# Designing a minibinder against the phosphatase SixA

The target is a putative phosphohistidine phosphatase, SixA, from Peptoniphilaceae; the sequence may represent one domain of it.

Target sequence: MILYLMRHGDAESFADRDEERALTQEGIFQAEDTADAFLRREWPLPQKIIVSEYKRAVETAEVVAKKLGVHDVKIVSYKDATRWRNMKAYITDEPILFIAHQPSLGYTIEEITGQIVAVKKASLHRIEYDPILDKGVYVDKIERVRA

The binder is an 81-residue helical miniprotein.

Starting design: DEEDEDDDEFELRLWRRQFKRLVKKSPNEKLGKTVFKYFLKLAEEQKEESKETGRSPNLSALEDLLDAFEELVEAERKARQ

A model of the two together, with the target as the first chain:
């Protein structure tokens, strides 16, 4: 099955609470750029987006969901979005997108695939995951193209 | 049991693991150790602030440090081709 993992975009350095740090304008542009690149790749659309409850992740999901036309967006706890054993409870046979945080995404990708990859802001990573074997193959990534 | 950790304890453990991996993969061992010491200082400062305020740790500085270190490690590895 197809597993997509995405890091939220660039976020403000300060807020009253860390979970309330919002995307910067740059973070919004990064999320838009990733979604546009996803559409150009013509990859299978995720049936569902699972997103961390932290504001910066939710705002990234709002941008991505709108661009991709994904209507099933589920906001979950930080733990459910970042701990691989919790994330597995959301996996079905259908393509799924998780939007969450470093450093857990890099660790999760390595745990599933054995690959060590850089996880840049708003980067999206495609994995062919086997839920029976609990392992996968790292297929490709989308990350911001520099001007 | 790691599953009974609160979110702050879980995240700090993952941060420590990630920085340790980057140090191990850095071609410049002195730079890697220096960055890891600075990570530990930042993490402790945020933990103490979190205890004093009752708020979650602010992760912005750790995120910036991680991103900068990943870029440096990648650049050094490319230079050594």
């Amino acid at each position: 099955m197809i597993l997509y993992l995405m890091r939220h975009g660039d976020a403000e350095s300060f807020a009253d609470r860390d979970e309330e740090r919002a995307l910067t304008q740059e973070g919004i542009f990064q999320a838009e750029d990733t979604a546009d690149a996803f559409l150009r790749r013509e990859w299978p659309l995720p049936q569902k987006i699972i997103v961390s409850e932290y504001k910066r992740a939710v705002e990234t999901a709002e941008v991505v969901a709108k661009k991709l036309g994904v209507h099933d967006v589920k906001i979950v706890s930080y733990k459910d979005a970042t701990r691989w054993r919790n994330m597995k409870a959301y996996i079905t046979d259908e393509p799924i997108l998780f939007i969450a945080h470093q450093p857990s995404l890099g660790y999760t990708i390595e745990e599933i695939t054995g690959q060590i990859v850089a996880v840049k802001k708003a980067s999206l990573h495609r994995i062919e995951y086997d839920p029976i074997l609990d392992k996968g193959v790292y297929v490709d990534k989308i990350e911001r193209v520099r001007a | 049991d790691e599953e009974d950790e609160d979110d702050d304890e879980f995240e700090l453990r993952l941060w420590r693991r990630q920085f340790k991996r980057l140090v191990k993969k850095s071609p410049n061992e002195k730079l890697g150790k220096t960055v890891f010491k600075y990570f530990l200082k930042l993490a402790e400062e945020q933990k103490e602030e979190s205890k004093e305020t009752g708020r979650s740790p602010n992760l912005s500085a750790l995120e910036d440090l991680l991103d900068a270190f990943e870029e440096l490690v990648e650049a050094e590895r490319k230079a050594r081709q």

The site spans target helices, loops and strands, including Arg7, Arg21, Tyr78, Arg83, Pro103, Tyr107 and Glu110. Every structure and binding outcome here is computed, and none is measured. Each trial makes substitutions in the parent sequence, the best design so far, and is compared with it.

## Trial 1: R55L + S60D

With R55L + S60D, the modelled complex seems more loosely bound. In the parent, binder Arg55 only grazes target Asp16, while Ser60, in helix 3, rests against target Ser13 and Arg21. The variant has no reliable pose, so its contacts cannot explain the loss.

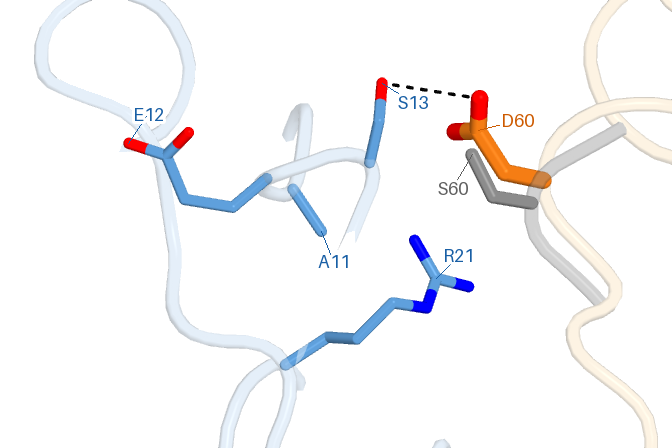
S60D beside target Ser13 and Arg21, with the old side chain gray, the new one orange and target residues blue. These views use one predicted model apiece and draw its polar contacts as dashes; a bond that most other predictions lack is treated as absent in the text.

## Trial 2: F10W + S60N + E63Y

F10W + S60N + E63Y greatly reduces predicted binding. Originally, binder Phe10 lies against target Arg83, Ser60 against Ser13, and Glu63 forms salt bridges with target Arg21 and Arg56. All three side chains grow and a charge disappears, but the placement is too uncertain to show which matters.

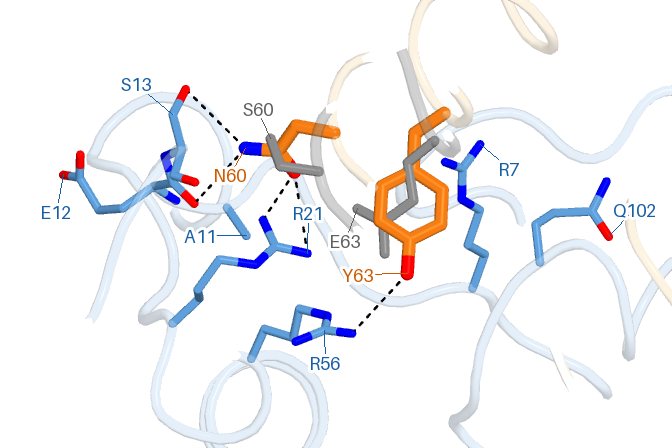
S60N and E63Y near target Ser13, Arg21 and Arg56.

## Trial 3: P57I + D67E

For P57I + D67E, predicted affinity declines. Binder loop residue Pro57 hardly meets the target, whereas Asp67 pairs with target Arg7 and Lys121. Glutamate keeps the charge but lengthens the reach, which may matter, although no dependable pose emerges.

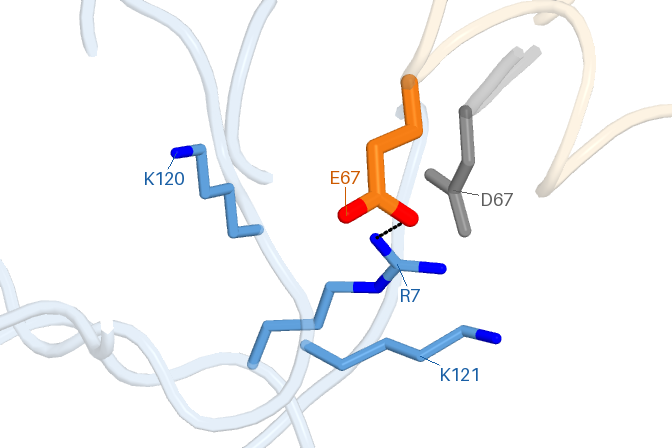
D67E near target Arg7 and Lys121.

## Trial 4: W15F + R21N

The predicted effect of W15F + R21N is favorable. In binder helix 1, Phe15 covers target Pro103 as tryptophan did. Asn21 gives up arginine's salt bridge to target Glu110 and its contact with Tyr107, instead hydrogen-bonding to Glu110 and touching Ile116.

Binder Asp7 also gains a salt bridge to target Arg83, while Leu59 leaves target Asp18. The smaller side chains may let the helix settle differently. Both substitutions are carried forward.

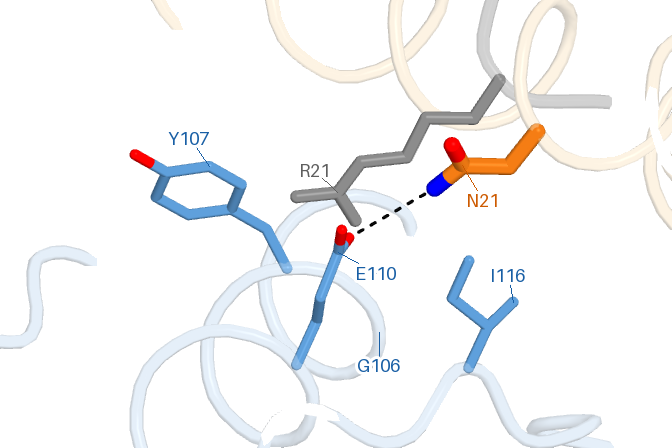
R21N beside target Tyr107, Glu110 and Ile116.

## Trial 5: R17Y + E63Y

With R17Y + E63Y, the complex is predicted to be much more loosely bound. Binder Tyr17 stays against target Tyr107 but replaces a salt bridge to Glu110 with a hydrogen bond. Binder Tyr63 makes only glancing contact where glutamate paired with target Arg7 and Arg21. Losing charge pairs in both places is a plausible cause.

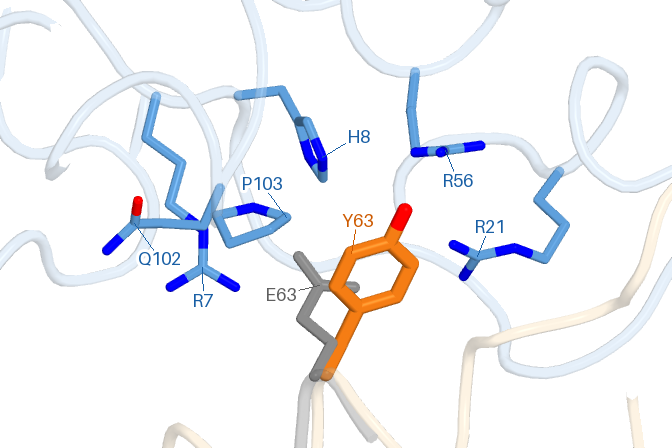
E63Y among target Arg7, Arg21 and Arg56.

## Trial 6: E11F + E70Q

E11F + E70Q reduces predicted binding. Binder Phe11 trades a hydrogen bond to target Tyr78 for packing against Tyr78, Gln102 and Pro103. Gln70 preserves glutamate's contacts with target Ala118 and the Val119 backbone. Elsewhere, binder Glu63 loses target Arg7 and gains Arg56. These mixed changes give no clear explanation.

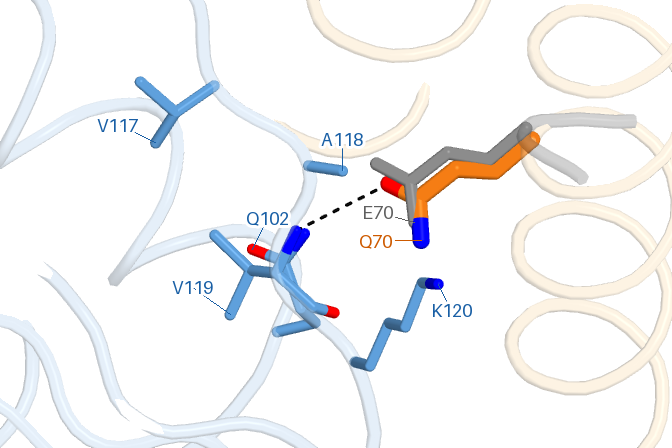
E70Q beside target Ala118 and Val119.

## Trial 7: D6Y + E63S

For D6Y + E63S, computed affinity falls sharply. Binder position 6 merely brushes target Arg83 with either residue. Ser63 hydrogen-bonds to target Arg7, but cannot replace glutamate's salt bridges to Arg7 and Arg21. The missing charge is the likelier cause, though binder Phe10 also loses contact with target Thr82 and Ser104.

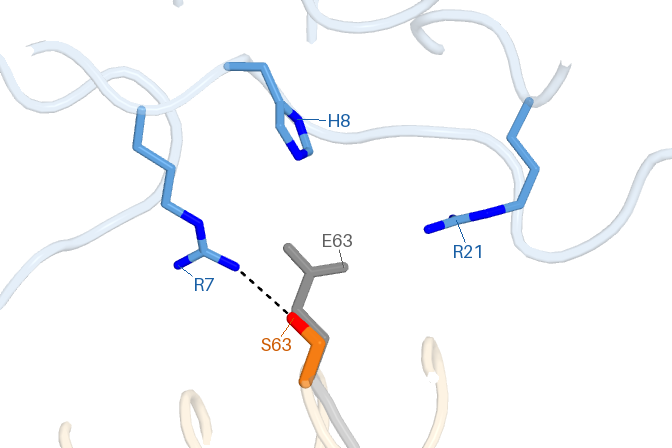
E63S near target Arg7 and Arg21.

## Trial 8: Q18N + R55Y + D64Y

The modelled effect of Q18N + R55Y + D64Y is strongly unfavorable. Binder Gln18 lies across target Pro103 and Gly106; the shorter asparagine instead hydrogen-bonds to the Pro103 backbone. Tyr55 exchanges a hydrogen bond to the target's Asp16 backbone for contact with target Arg17. Tyr64, replacing an aspartate that scarcely reached the target, engages Ala11, Ser13 and Lys121. The new contacts apparently do not make up for what is lost.

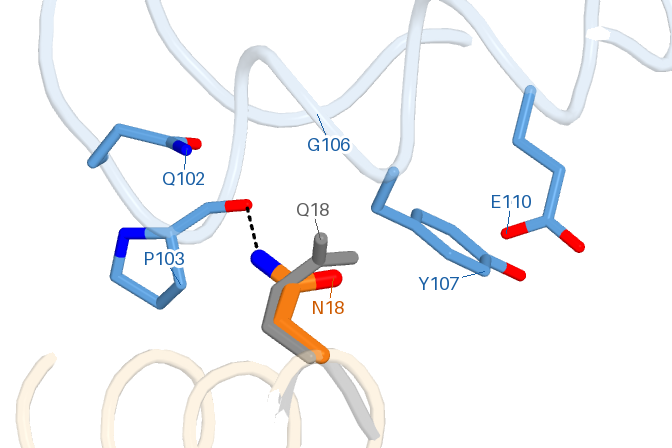
Q18N beside target Pro103 and Gly106.

## Trial 9: E2Q + N21R

With E2Q + N21R, the modelled complex seems less tightly bound. In the binder's N-terminal loop, Gln2 loses glutamate's salt bridge to target Arg85 and backbone hydrogen bond to Arg83. Binder Arg21 regains its salt bridge to target Glu110, but Lys25 loses its hold on target Ile116. A restored charge pair may therefore come at a neighbor's expense, although E2Q could equally explain the decline.

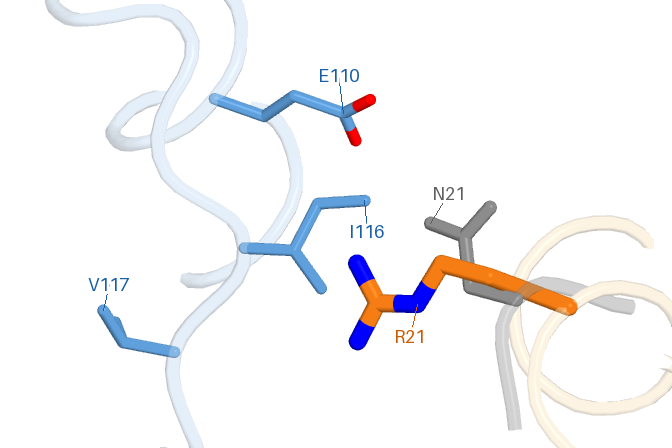
N21R beside target Glu110 and Ile116.

## Trial 10: E3D + F10H + E74R

E3D + F10H + E74R greatly weakens predicted binding. Binder Asp3 keeps the salt bridge to target Arg85 but no longer packs against it. His10 retains target Arg83 while losing phenylalanine's contacts with Thr82 and Ser104. Arg74 turns a salt bridge with target Lys120 into a meeting of positive charges. Repulsion and poorer packing probably both contribute.

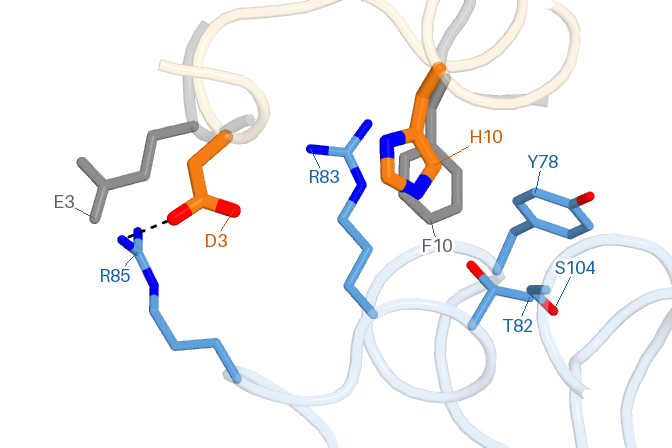
F10H and E3D near target Thr82, Arg83 and Arg85.

## Trial 11: E5L + L14A + P57A

For E5L + L14A + P57A, predicted affinity improves. Binder Leu5 keeps the hydrogen bond from its backbone to target Arg83. Ala14 still touches target Pro103 and Tyr107, giving up only Ser104, and position 57 has no lasting contact before or after. Binder Glu2 gains a hydrogen bond to target Tyr107. Alanine may ease the fit of helix 1, but the contacts single out no cause. All three substitutions join the parent sequence.

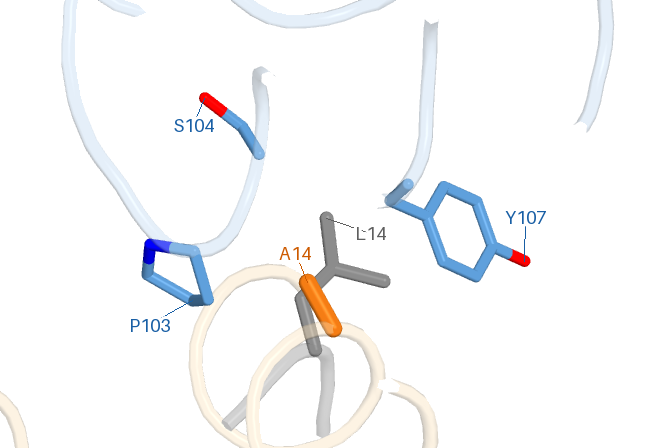
L14A beside target Pro103, Ser104 and Tyr107.

## Trial 12: L5E + E63L + D67E

The computed effect of L5E + E63L + D67E is strongly unfavorable. Binder position 5, whose backbone bonds to target Arg83, reverts to glutamate. Glu63 and Asp67 both pair with target Arg7 in the parent; one loses its charge and the other grows longer. Disrupting this acidic pair is a reasonable suspect, but the variant cannot be placed reliably.

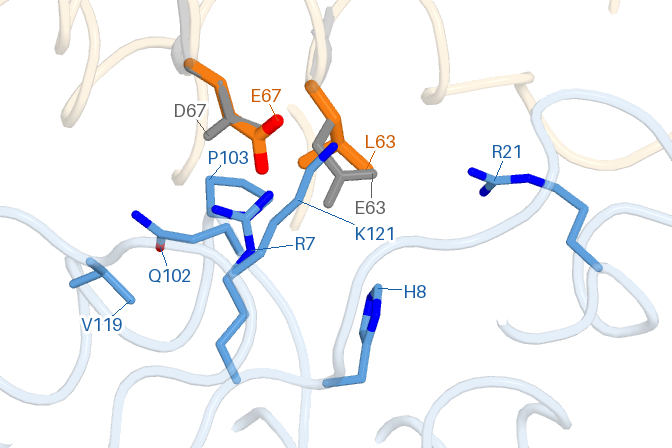
D67E and E63L near target Arg7 and Arg21, with the variant laid onto the earlier design's pose.

## Trial 13: R17Y + K25Y + L66M

With R17Y + K25Y + L66M, the predicted complex seems more loosely bound. Binder Tyr17 again swaps the salt bridge to target Glu110 for a hydrogen bond. Tyr25 still touches target Ile116 but loses lysine's hydrogen bond to its backbone. Met66 reaches target Gln102, which leucine only skimmed. That added packing apparently fails to offset the polar losses.

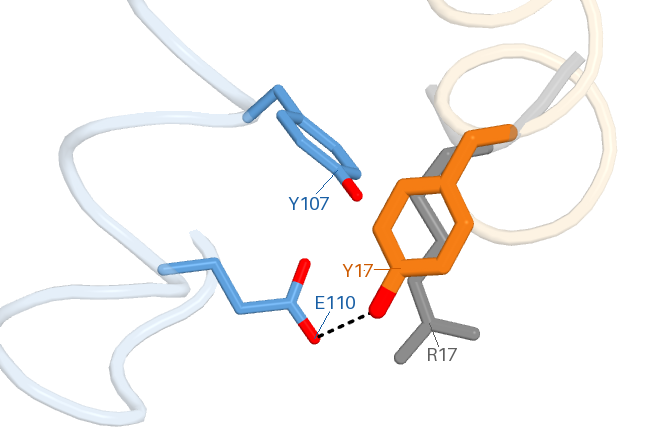
R17Y beside target Tyr107 and Glu110.

## Trial 14: E11M + S56R

E11M + S56R improves predicted binding. Binder Met11 replaces a hydrogen bond to target Tyr78 with packing against Tyr78, Pro103 and Ser104. A flexible nonpolar chain may fit here more easily than the rigid ring tried earlier. Binder Arg56, where serine made no steady contact, hydrogen-bonds to target Tyr54 and lies against Tyr78. Either could supply the gain, and both are carried forward.

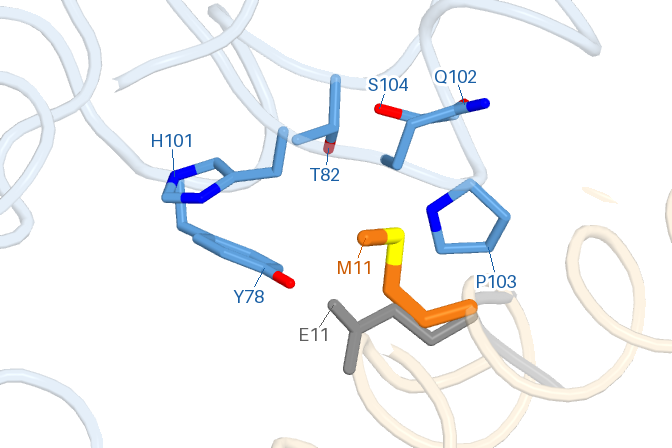
E11M among target Tyr78, Pro103 and Ser104.

## Trial 15: D6S + R17H

For D6S + R17H, predicted affinity holds about steady, and the parent sequence stays. Binder Ser6 keeps the backbone hydrogen bond to target Arg83, which needs no particular side chain. His17 remains against target Tyr107 and hydrogen-bonds to Glu110. Arginine's salt bridge thus appears dispensable, so its loss alone is unlikely to explain the R17Y variants.

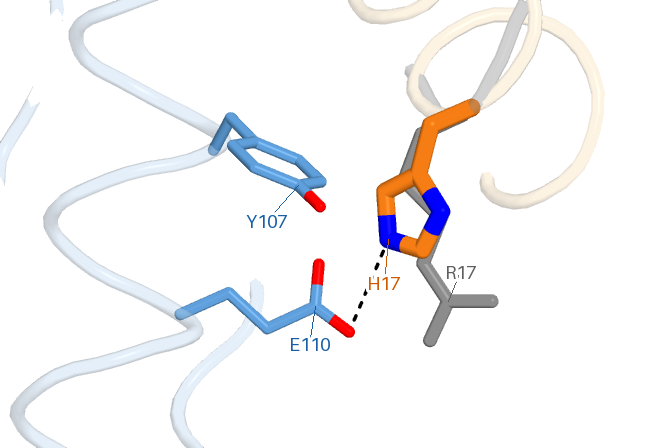
R17H beside target Tyr107 and Glu110.

## Trial 16: F10Q + M11F + A14F

The predicted effect of F10Q + M11F + A14F is strongly unfavorable. In the parent, these binder residues cover target Tyr78, Thr82, Arg83, Pro103, Ser104 and Tyr107. Removing one ring and adding two others may spoil a close fit, but no trustworthy pose is available to confirm it.

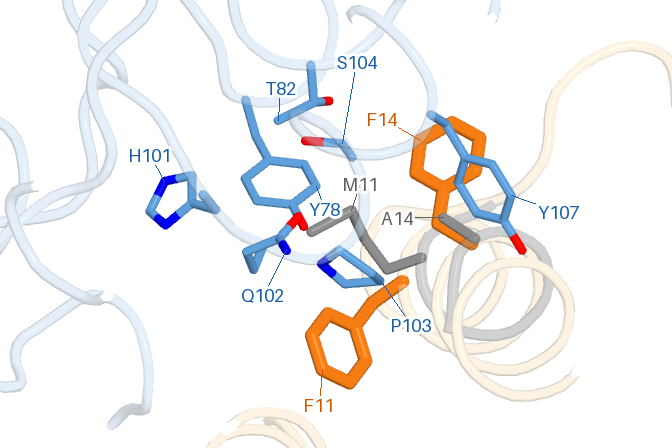
M11F and A14F near target Tyr78, Pro103 and Tyr107.

## Trial 17: Q46E + L66E

With Q46E + L66E, the modelled complex seems more loosely bound. Binder position 46, in helix 2, makes no steady target contact either way. Glu66 gains a hydrogen bond to target Gln102, which leucine hardly touched, while binder Phe10 loses target Thr82. Stripping water from a charge near target Pro103 may cost more than the new bond returns.

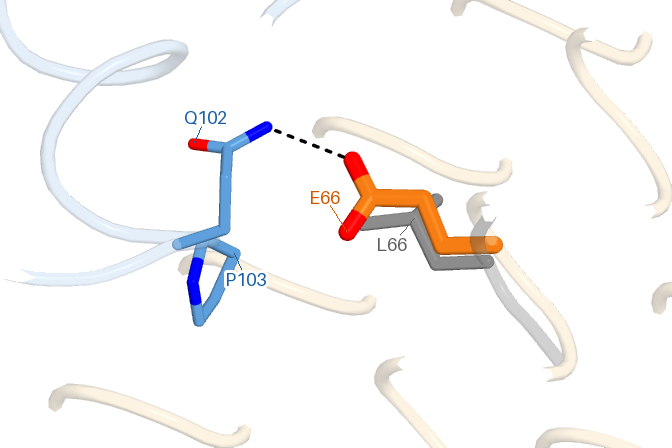
L66E beside target Gln102 and Pro103.

## What the target wants from a binder

The best design comes from trial 14 and carries E5L + E11M + L14A + W15F + R21N + S56R + P57A. It has a confidently modelled interface and is predicted to bind far better than the start.

Final design: DEEDLDDDEFMLRAFRRQFKNLVKKSPNEKLGKTVFKYFLKLAEEQKEESKETGRRANLSALEDLLDAFEELVEAERKARQ

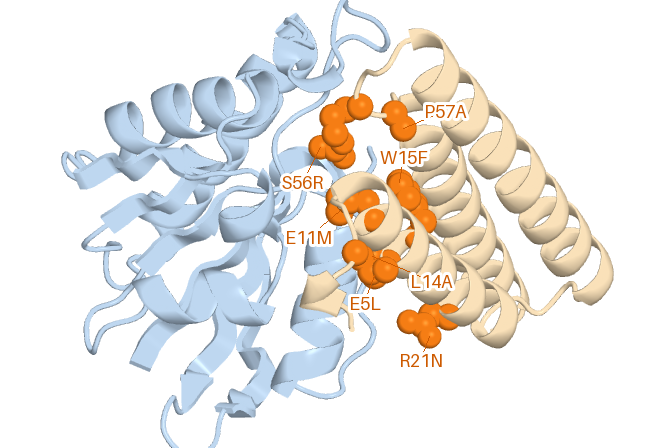
The final complex, with the target pale blue, the binder pale orange and side chains that differ from the start as orange spheres.

Substitutions were always tried together, so preferences at single positions remain inferences. Along binder helix 1, the predictions favor a closely fitted nonpolar face over target Tyr78, Pro103 and Tyr107: aromatic Phe10 and Phe15, flexible Met11 and small Ala14. Polar residues follow, with Gln18 across target Pro103 and Gly106, arginine or histidine at 17 and Asn21 by target Glu110, and Lys25 at the Ile116 backbone.

Along helix 3, they favor small Ser60 against target Ser13, and acids facing the target's basic residues: Glu63 by Arg21 and Arg7, Asp67 by Arg7, and Glu74 by Lys120. In the binder's loops, they favor an acidic N-terminus near target Arg83 and Arg85, and Arg56 reaching target Tyr54 and Tyr78.

The predictions argue most consistently against removing the charge at binder position 63, since every such variant fares far worse. They also discourage replacing Phe10, enlarging Ser60 or Asp67, putting phenylalanine at 11 or tyrosine at 17, and placing a positive charge opposite target Lys120.